Designing a nanobody against a Campylobacter RloB family protein

The target is an RloB family protein from Campylobacter, and the sequence used here may represent just one of its domains.

Target sequence: MNKKTKPNVQIWCEGKTEEDYFNSLFKHLNYNNIKIDVKNLKNNNSYKNILYKIEKAPYVDKLIIVMDLDRAKHDTNELKILEKLIKHIKKSQDKHLFLTLDDF

The site spans a helical surface and the strand beside it, mixing hydrophobic side chains with lysines and glutamate. The binder is a nanobody that engages it through its three CDR loops.

Starting design: QVQLQESGGGSVQAGGSLRLSCVASGSGLIVPMMDWYRQAPGKQRELVAGISKTGDIEYGDFVKGRFTISRDNAKNTVYLQMDSLKPEDTAVYYCAAYLTGSGRFLRLYWGHGTQVTVSS

Predicted starting complex, target first:
Amino acid sequence: MNKKTKPNVQIWCEGKTEEDYFNSLFKHLNYNNIKIDVKNLKNNNSYKNILYKIEKAPYVDKLIIVMDLDRAKHDTNELKILEKLIKHIKKSQDKHLFLTLDDF
Amino acid sequence: QVQLQESGGGSVQAGGSLRLSCVASGSGLIVPMMDWYRQAPGKQRELVAGISKTGDIEYGDFVKGRFTISRDNAKNTVYLQMDSLKPEDTAVYYCAAYLTGSGRFLRLYWGHGTQVTVSS
Repeated sequence: MNKKTKPNVQIWCEGKTEEDYFNSLFKHLNYNNIKIDVKNLKNNNSYKNILYKIEKAPYVDKLIIVMDLDRAKHDTNELKILEKLIKHIKKSQDKHLFLTLDDF
Repeated sequence: QVQLQESGGGSVQAGGSLRLSCVASGSGLIVPMMDWYRQAPGKQRELVAGISKTGDIEYGDFVKGRFTISRDNAKNTVYLQMDSLKPEDTAVYYCAAYLTGSGRFLRLYWGHGTQVTVSS
């Protein structure tokens, strides 16, 4: 009998604080039926770099992108890039964009 | 709380025109993208037109210049001018927007839909 692989979920986040939060959260929740991989984007966390990465080849069951919305609120050029990112993601069933309004 | 409110649907003879409107309401909204979709009975929902806050526009292939999307950013309102309507344009038309709600996350929201009926 061929085994069924667990759904694979990637979470892309902007920095160490978010990475530690998600890793701690998922360890605490003890998910057994989903493979979760948290990636810290650090220096590659601009909307432009995210759009480039998505266009190249995200091959996971679900991709969750957690990014700061404040850049788009204050910079029209950043807003234009965010709009392209949204245009790409809205055509997908496997990618989800979560933008936060907070900073620490 | 976030609400999408469509208006302008109705019945028209083939060759006629209709203008749909959709208002996104809520406090502190950021609405990077507003779209119109449609769904006819027995068919999948399909993109009719989309417009970004900065003015980038796209249309579904079936539109072929008959429909025009526009947007009033000050009112967070999107419009769809539909000209040269055909019976095959008969469908429920849905407003969809990528926007913030009462939470902190930018999400895709859907209106309740408005019926467009085009008679031969």

Residues are numbered sequentially along each chain, without an antibody numbering scheme. All structures here are computed, so every effect on binding is a prediction rather than a measurement. Each variant is built on the baseline, the best design so far, and its edits are kept only if it improves on that baseline.

Variant 1 is M33H/L106V. Binder M33 in CDR1 packs against target I86, and binder L106 in CDR3 against target I86 and L99. The predicted change in binding is a decrease. The model finds no reliable pose, so new contacts cannot be read. A polar ring and a shorter side chain may both cover this hydrophobic surface less well, but their effects cannot be separated.

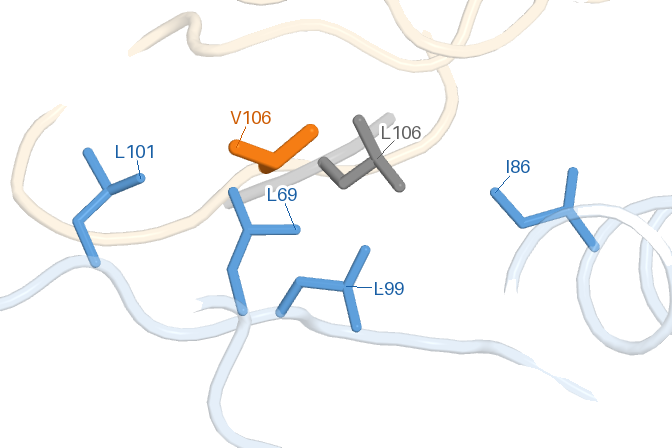
L106V beside target L69, I86, L99 and L101, with the old side chain in gray, the new one in orange and target residues in blue. Dashes in these pictures mark polar contacts in a single prediction; a bond that most other predictions lack is treated as absent in the text.

Variant 2 is R104P/F105L, both in CDR3. Binder R104 forms a salt bridge with target D102, and binder F105 rests on target F98 and T100. This binder is predicted to match the baseline. Proline only grazes target L99 and T100, while leucine still packs on F98. The salt bridge appears dispensable in this combination.

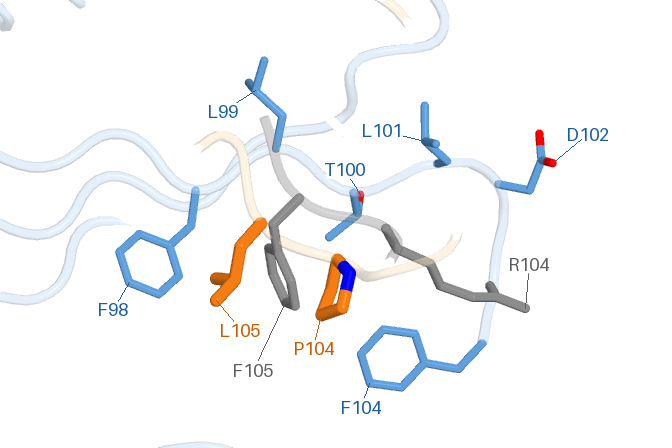
R104P/F105L with target F98, L99, T100, L101 and D102.

Variant 3 is T54V, in CDR2. Binder T54 packs on target L79, K80 and E83, and hydrogen bonds to E83 through both backbone and side chain. Checked in silico, the edit looks like a downgrade. No dependable pose emerges. Valine has nearly the shape of threonine but lacks its hydroxyl, so the lost side-chain bond to E83 is the likely cause.

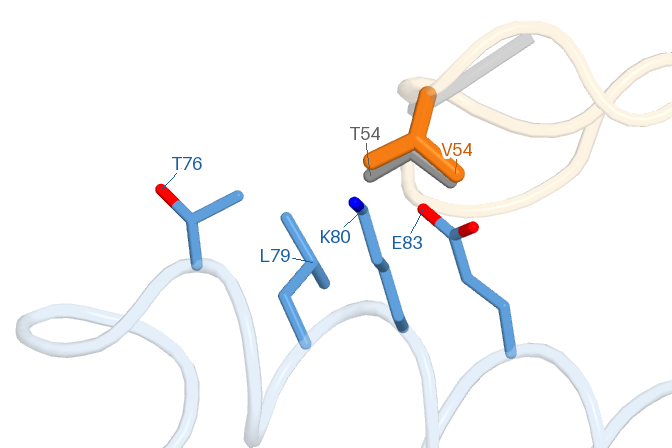
T54V laid onto the baseline pose, with target T76, L79, K80 and E83.

Variant 4 is D56E/R104G. Binder D56 in CDR2 pairs with target K87, and binder R104 with target D102. Compared with the baseline, the edits give equivalent predicted binding. E56 holds no lasting contact, while G104 makes a backbone-to-backbone hydrogen bond with target L101. That bond may offset the lost salt bridges, or they may have contributed little.

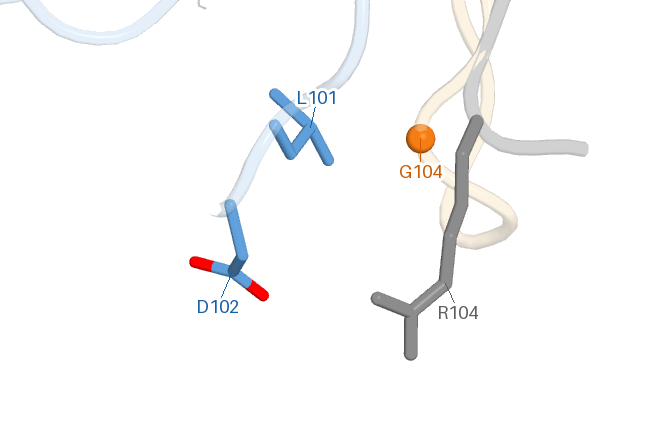
R104G with target L101 and D102.

Variant 5 is I30V/E58D. Binder I30 in CDR1 packs on target L69 and K73, and binder E58 in CDR2 forms salt bridges with target K87, K90 and K91. Computed binding decreases, and the binder cannot be placed with confidence. Each edit removes one carbon while preserving the chemistry, so lost reach at either position is a plausible explanation.

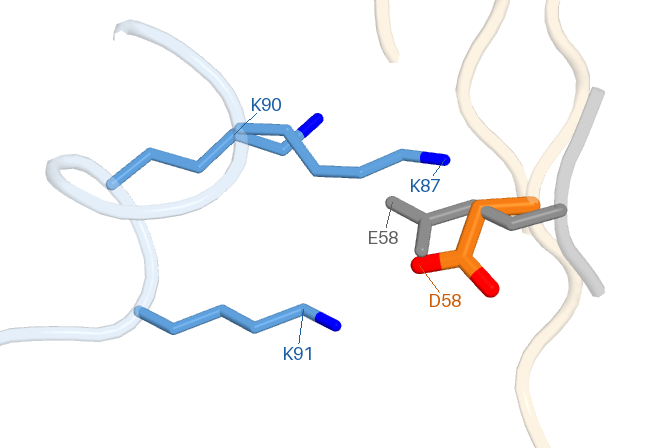
E58D with target K87, K90 and K91.

Variant 6 is Y98M, in CDR3. Binder Y98 packs against target I86. The binder with methionine is predicted to underperform the baseline. Its pose is uncertain, and the contacts do not reveal why a flexible hydrophobic chain fares worse than the ring.

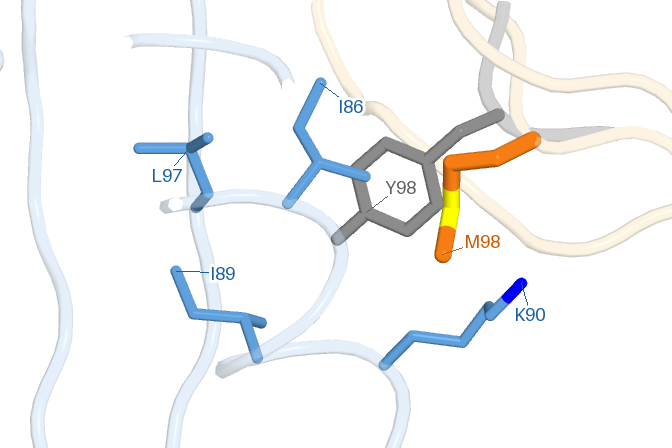
Y98M with target I86, I89, K90 and L97.

Variant 7 is I30Y/R104G. Binder I30 touches target L69 and K73, and binder R104 pairs with target D102. In silico this looks like an upgrade, and it becomes the baseline. The pose shifts: Y30 packs on target L69, L82, I86 and L99, and the G104 backbone bonds to that of target L99. Binder L106 gains a backbone bond with target L97, and binder F105 reaches target I64 and H96. CDR2 gives up some packing and the bridge from its E58 to target K90. Better hydrophobic burial and pairing along the target strand probably outweigh those losses, although neither edit is tested alone.

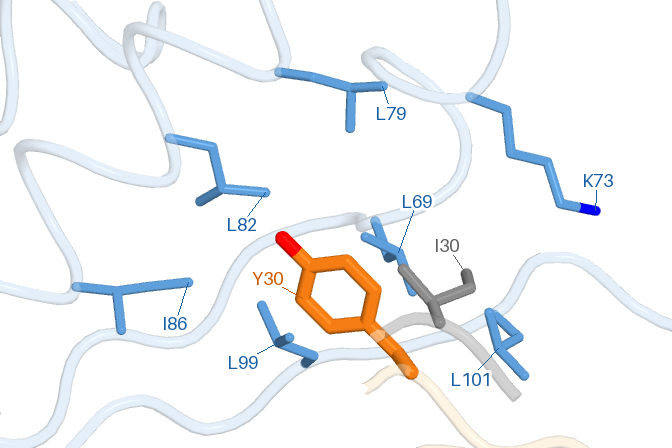
I30Y with target L69, K73, L79, L82, I86, L99 and L101.

Variant 8 is Y30N/G104R. Binder Y30 lies on the hydrophobic patch around target L82 and I86, and binder G104 bonds to the backbone of target L99. Against the baseline, predicted binding is far looser. No convincing pose remains. Small, polar asparagine probably leaves the patch uncovered, and arginine may disturb the strand pairing.

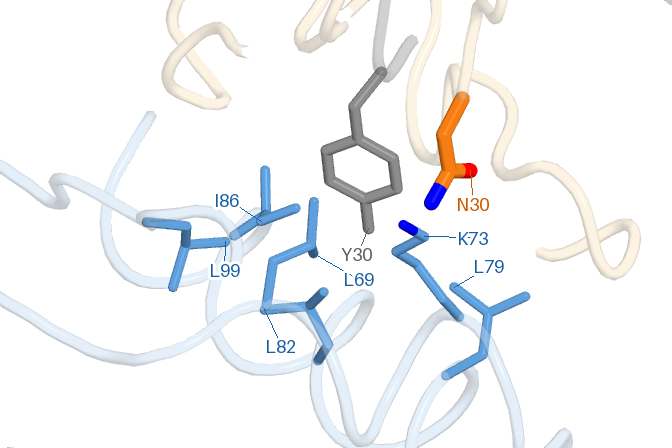
Y30N with target L69, K73, L79, L82, I86 and L99.

Variant 9 is Y98S. In the current pose, binder Y98 packs on target I86 and K90. The predicted change is an increase in binding, and S98 is carried forward. Serine barely reaches either residue. Elsewhere, binder S52 regains packing on target E83 and binder E58 bridges to target K87, while binder Y30 leaves I86. Removing bulk may let the loops settle, which methionine, a longer residue tried in the earlier pose, might not allow.

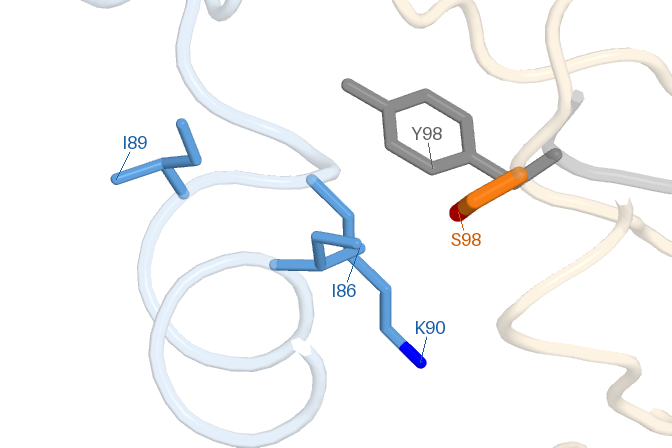
Y98S with target I86, I89 and K90.

Variant 10 is G104H. Binder G104 contacts target L99 through a backbone hydrogen bond. This binder is predicted to fall far short of the baseline. Yet H104 keeps the bond, binder T100 gains packing on target L99, and binder S102 packs on and bonds to target L101. The contacts do not explain the loss; in this pose the loop may need glycine's conformational freedom.

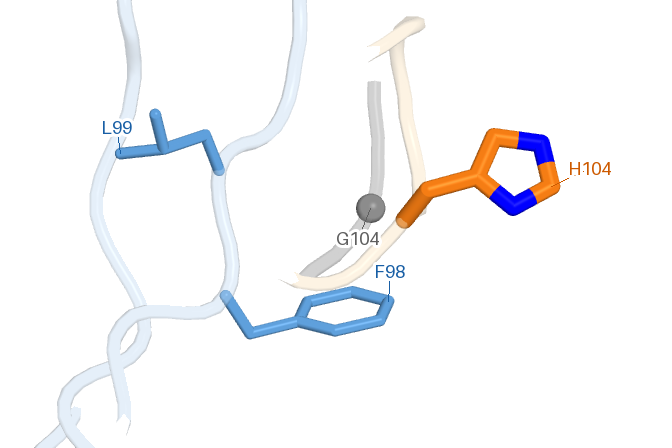
G104H with target F98 and L99.

Variant 11 is L106F. Binder L106 packs on target I86 and L97 and pairs with the L97 backbone. Computationally, this looks like a large downgrade, with no trustworthy pose. The rigid ring may be too bulky for the space between helix and strand.

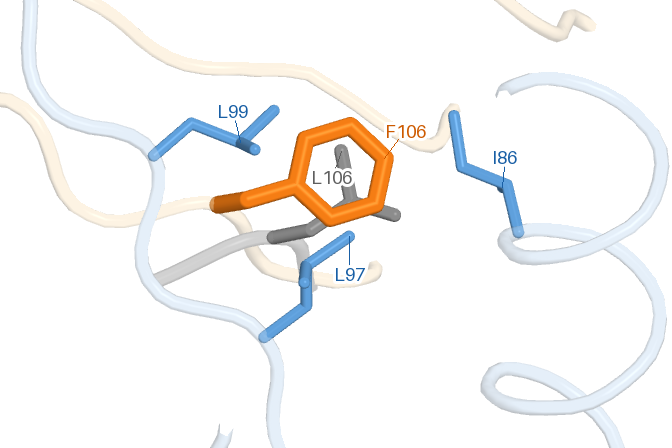
L106F with target I86, L97 and L99.

Variant 12 is T54Y/S102A. Binder T54 bonds to target E83 and packs on L79 and K80, while binder S102 in CDR3 only brushes target L101. The pair yields much looser predicted binding than the baseline, and the model settles on no clear pose. Tyrosine probably cannot put its hydroxyl where threonine does, which would agree with T54V, but S102A may contribute too.

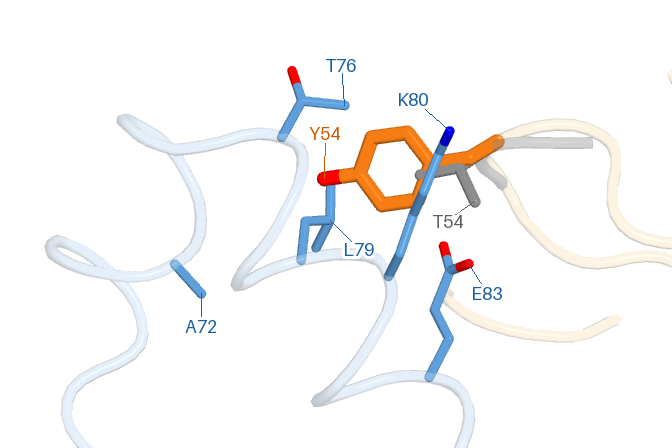
T54Y laid onto the baseline pose, with target A72, T76, L79, K80 and E83.

Variant 13 is G104Y/F105V. Binder G104 pairs with the backbone of target L99, and binder F105 packs on target I64, H96 and F98. Computed binding drops sharply, and the pose is unresolved. A ring at 104 recalls G104H, while valine probably covers less of the strand surface; either could be responsible.

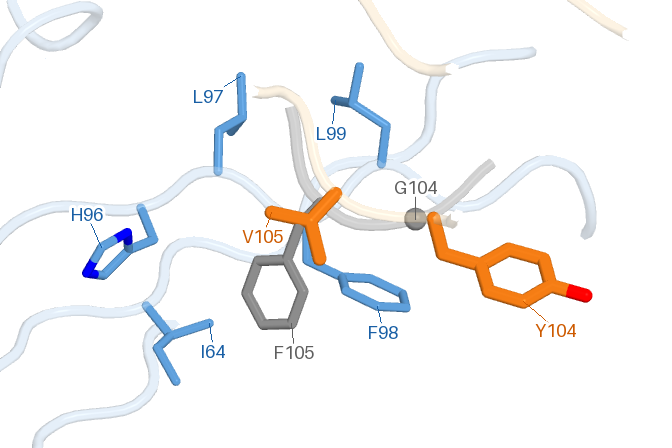
G104Y/F105V laid onto the baseline pose, with target I64, H96, L97, F98 and L99.

Variant 14 is L106T. Binder L106 sits against target I86 and L97, with its backbone bonded to L97. The threonine binder is expected to underperform the baseline by a wide margin. It has no reliable pose. Like valine in variant 1, threonine is short and branches next to the backbone, so it may fail to fill leucine's space.

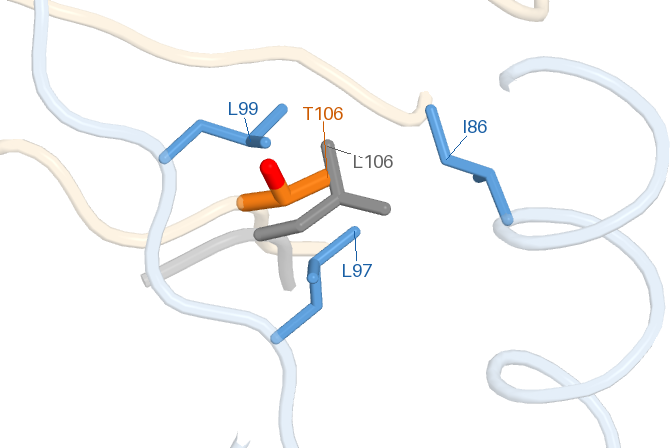
L106T with target I86, L97 and L99.

Variant 15 is P32F/L108E. Binder P32 in CDR1 packs on target I86, and binder L108 in CDR3 lightly touches target K90 and K91. In the models this looks like an upgrade, and both edits join the baseline. F32 spreads across target L69, L79, L82, I86 and L99, and E108 forms a salt bridge with K90. Binder Y30 withdraws from L79, L82 and L99, while binder K53 picks up target L79 and binder T100 picks up target L99. Phenylalanine seems to take over the hydrophobic patch as glutamate complements its positive rim, though the share of each is unknown.

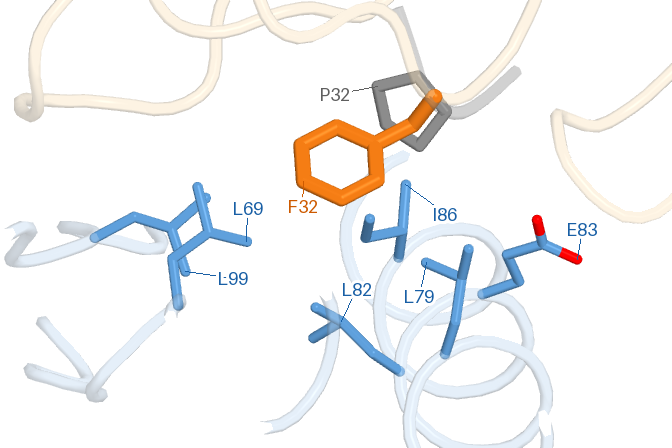
P32F with target L69, L79, L82, E83, I86 and L99.

Variant 16 is S52T, in CDR2. Binder S52 packs on target E83 and hydrogen bonds to it. Relative to the baseline, predicted binding is about equal. Threonine keeps both interactions, suggesting that the hydroxyl does the work and the added methyl is simply accommodated.

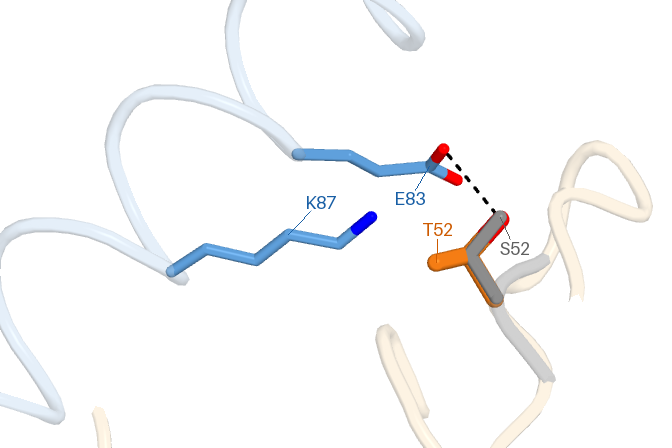
S52T with target E83 and K87.

Variant 17 is M33L/S52T. Binder M33 packs on target I86 and K87, and binder S52 bonds to target E83. The prediction shows essentially no change in binding. L33 and T52 keep the same partners, probably because each preserves the character and rough size of the residue it replaces.

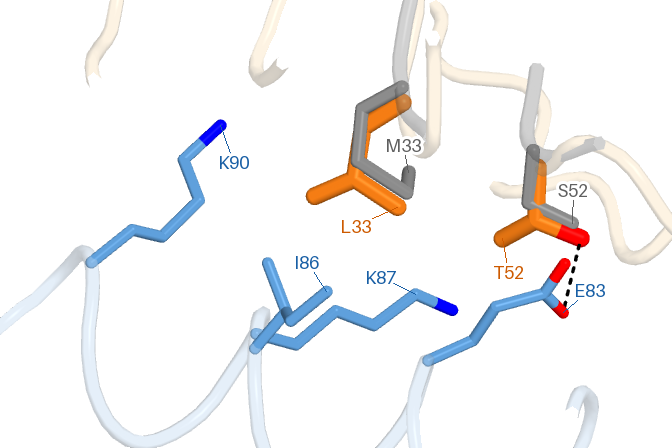
M33L/S52T with target E83, I86, K87 and K90.

Variant 18 is M33L alone, again changing the binder residue that rests on target I86 and K87. This binder is predicted to match the baseline. Leucine makes the same contacts, so the previous result is unlikely to conceal a gain cancelled by a loss.

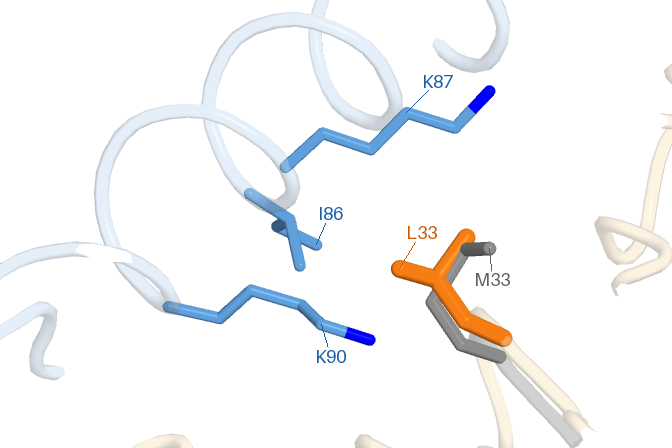
M33L with target I86, K87 and K90.

Variant 19 is S102N/L106Q. Binder S102 skims target L101, and binder L106 packs on target I86 and L97 while pairing with the L97 backbone. In silico the pair looks like a wash. N102 remains peripheral, and Q106 keeps leucine's contacts, although binder E108 now packs on target K90 without a salt bridge. Glutamine is polar but, like leucine, is flexible and unbranched next to the backbone, so shape may count for more than hydrophobicity here.

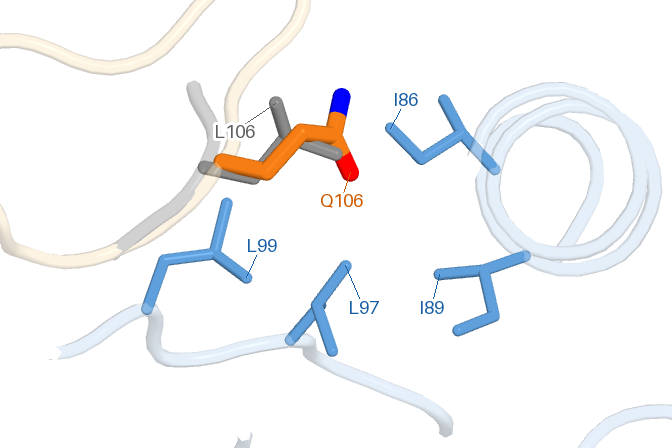
L106Q with target I86, I89, L97 and L99.

The best design overall is variant 15, which carries I30Y/P32F/Y98S/R104G/L108E. It is predicted to bind far better than the starting design, with moderate confidence in the modelled interface.

Final design: QVQLQESGGGSVQAGGSLRLSCVASGSGLYVFMMDWYRQAPGKQRELVAGISKTGDIEYGDFVKGRFTISRDNAKNTVYLQMDSLKPEDTAVYYCAASLTGSGGFLREYWGHGTQVTVSS

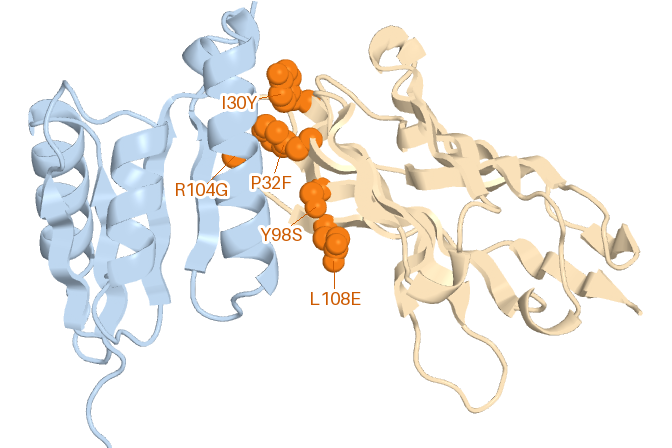
The final complex, with the target in pale blue, the binder in pale orange and the side chains that differ from the start as orange spheres.

The predictions favor a binder that covers the hydrophobic patch of target L69, L79, L82, I86 and L99 with aromatic side chains from CDR1. Binder F32 fills that role, with Y30 beside it on target L69 and K73 and methionine or leucine at binder position 33. Target E83 is best met by small hydroxyl residues in CDR2: threonine at 54, and serine or threonine at 52. Acidic binder residues D35, D56 and E108 complement target K87 and K90, although individual salt bridges can be lost at little predicted cost.

Along the target strand from L97 to L99, the predictions favor backbone pairing with CDR3. That means glycine at binder position 104, phenylalanine at 105 to lie on target H96 and F98, and leucine or possibly glutamine at 106, with a small serine at 98. They argue against losing the threonine at 54, placing a ring at 104, or putting a bulky aromatic or a short, branched side chain at 106.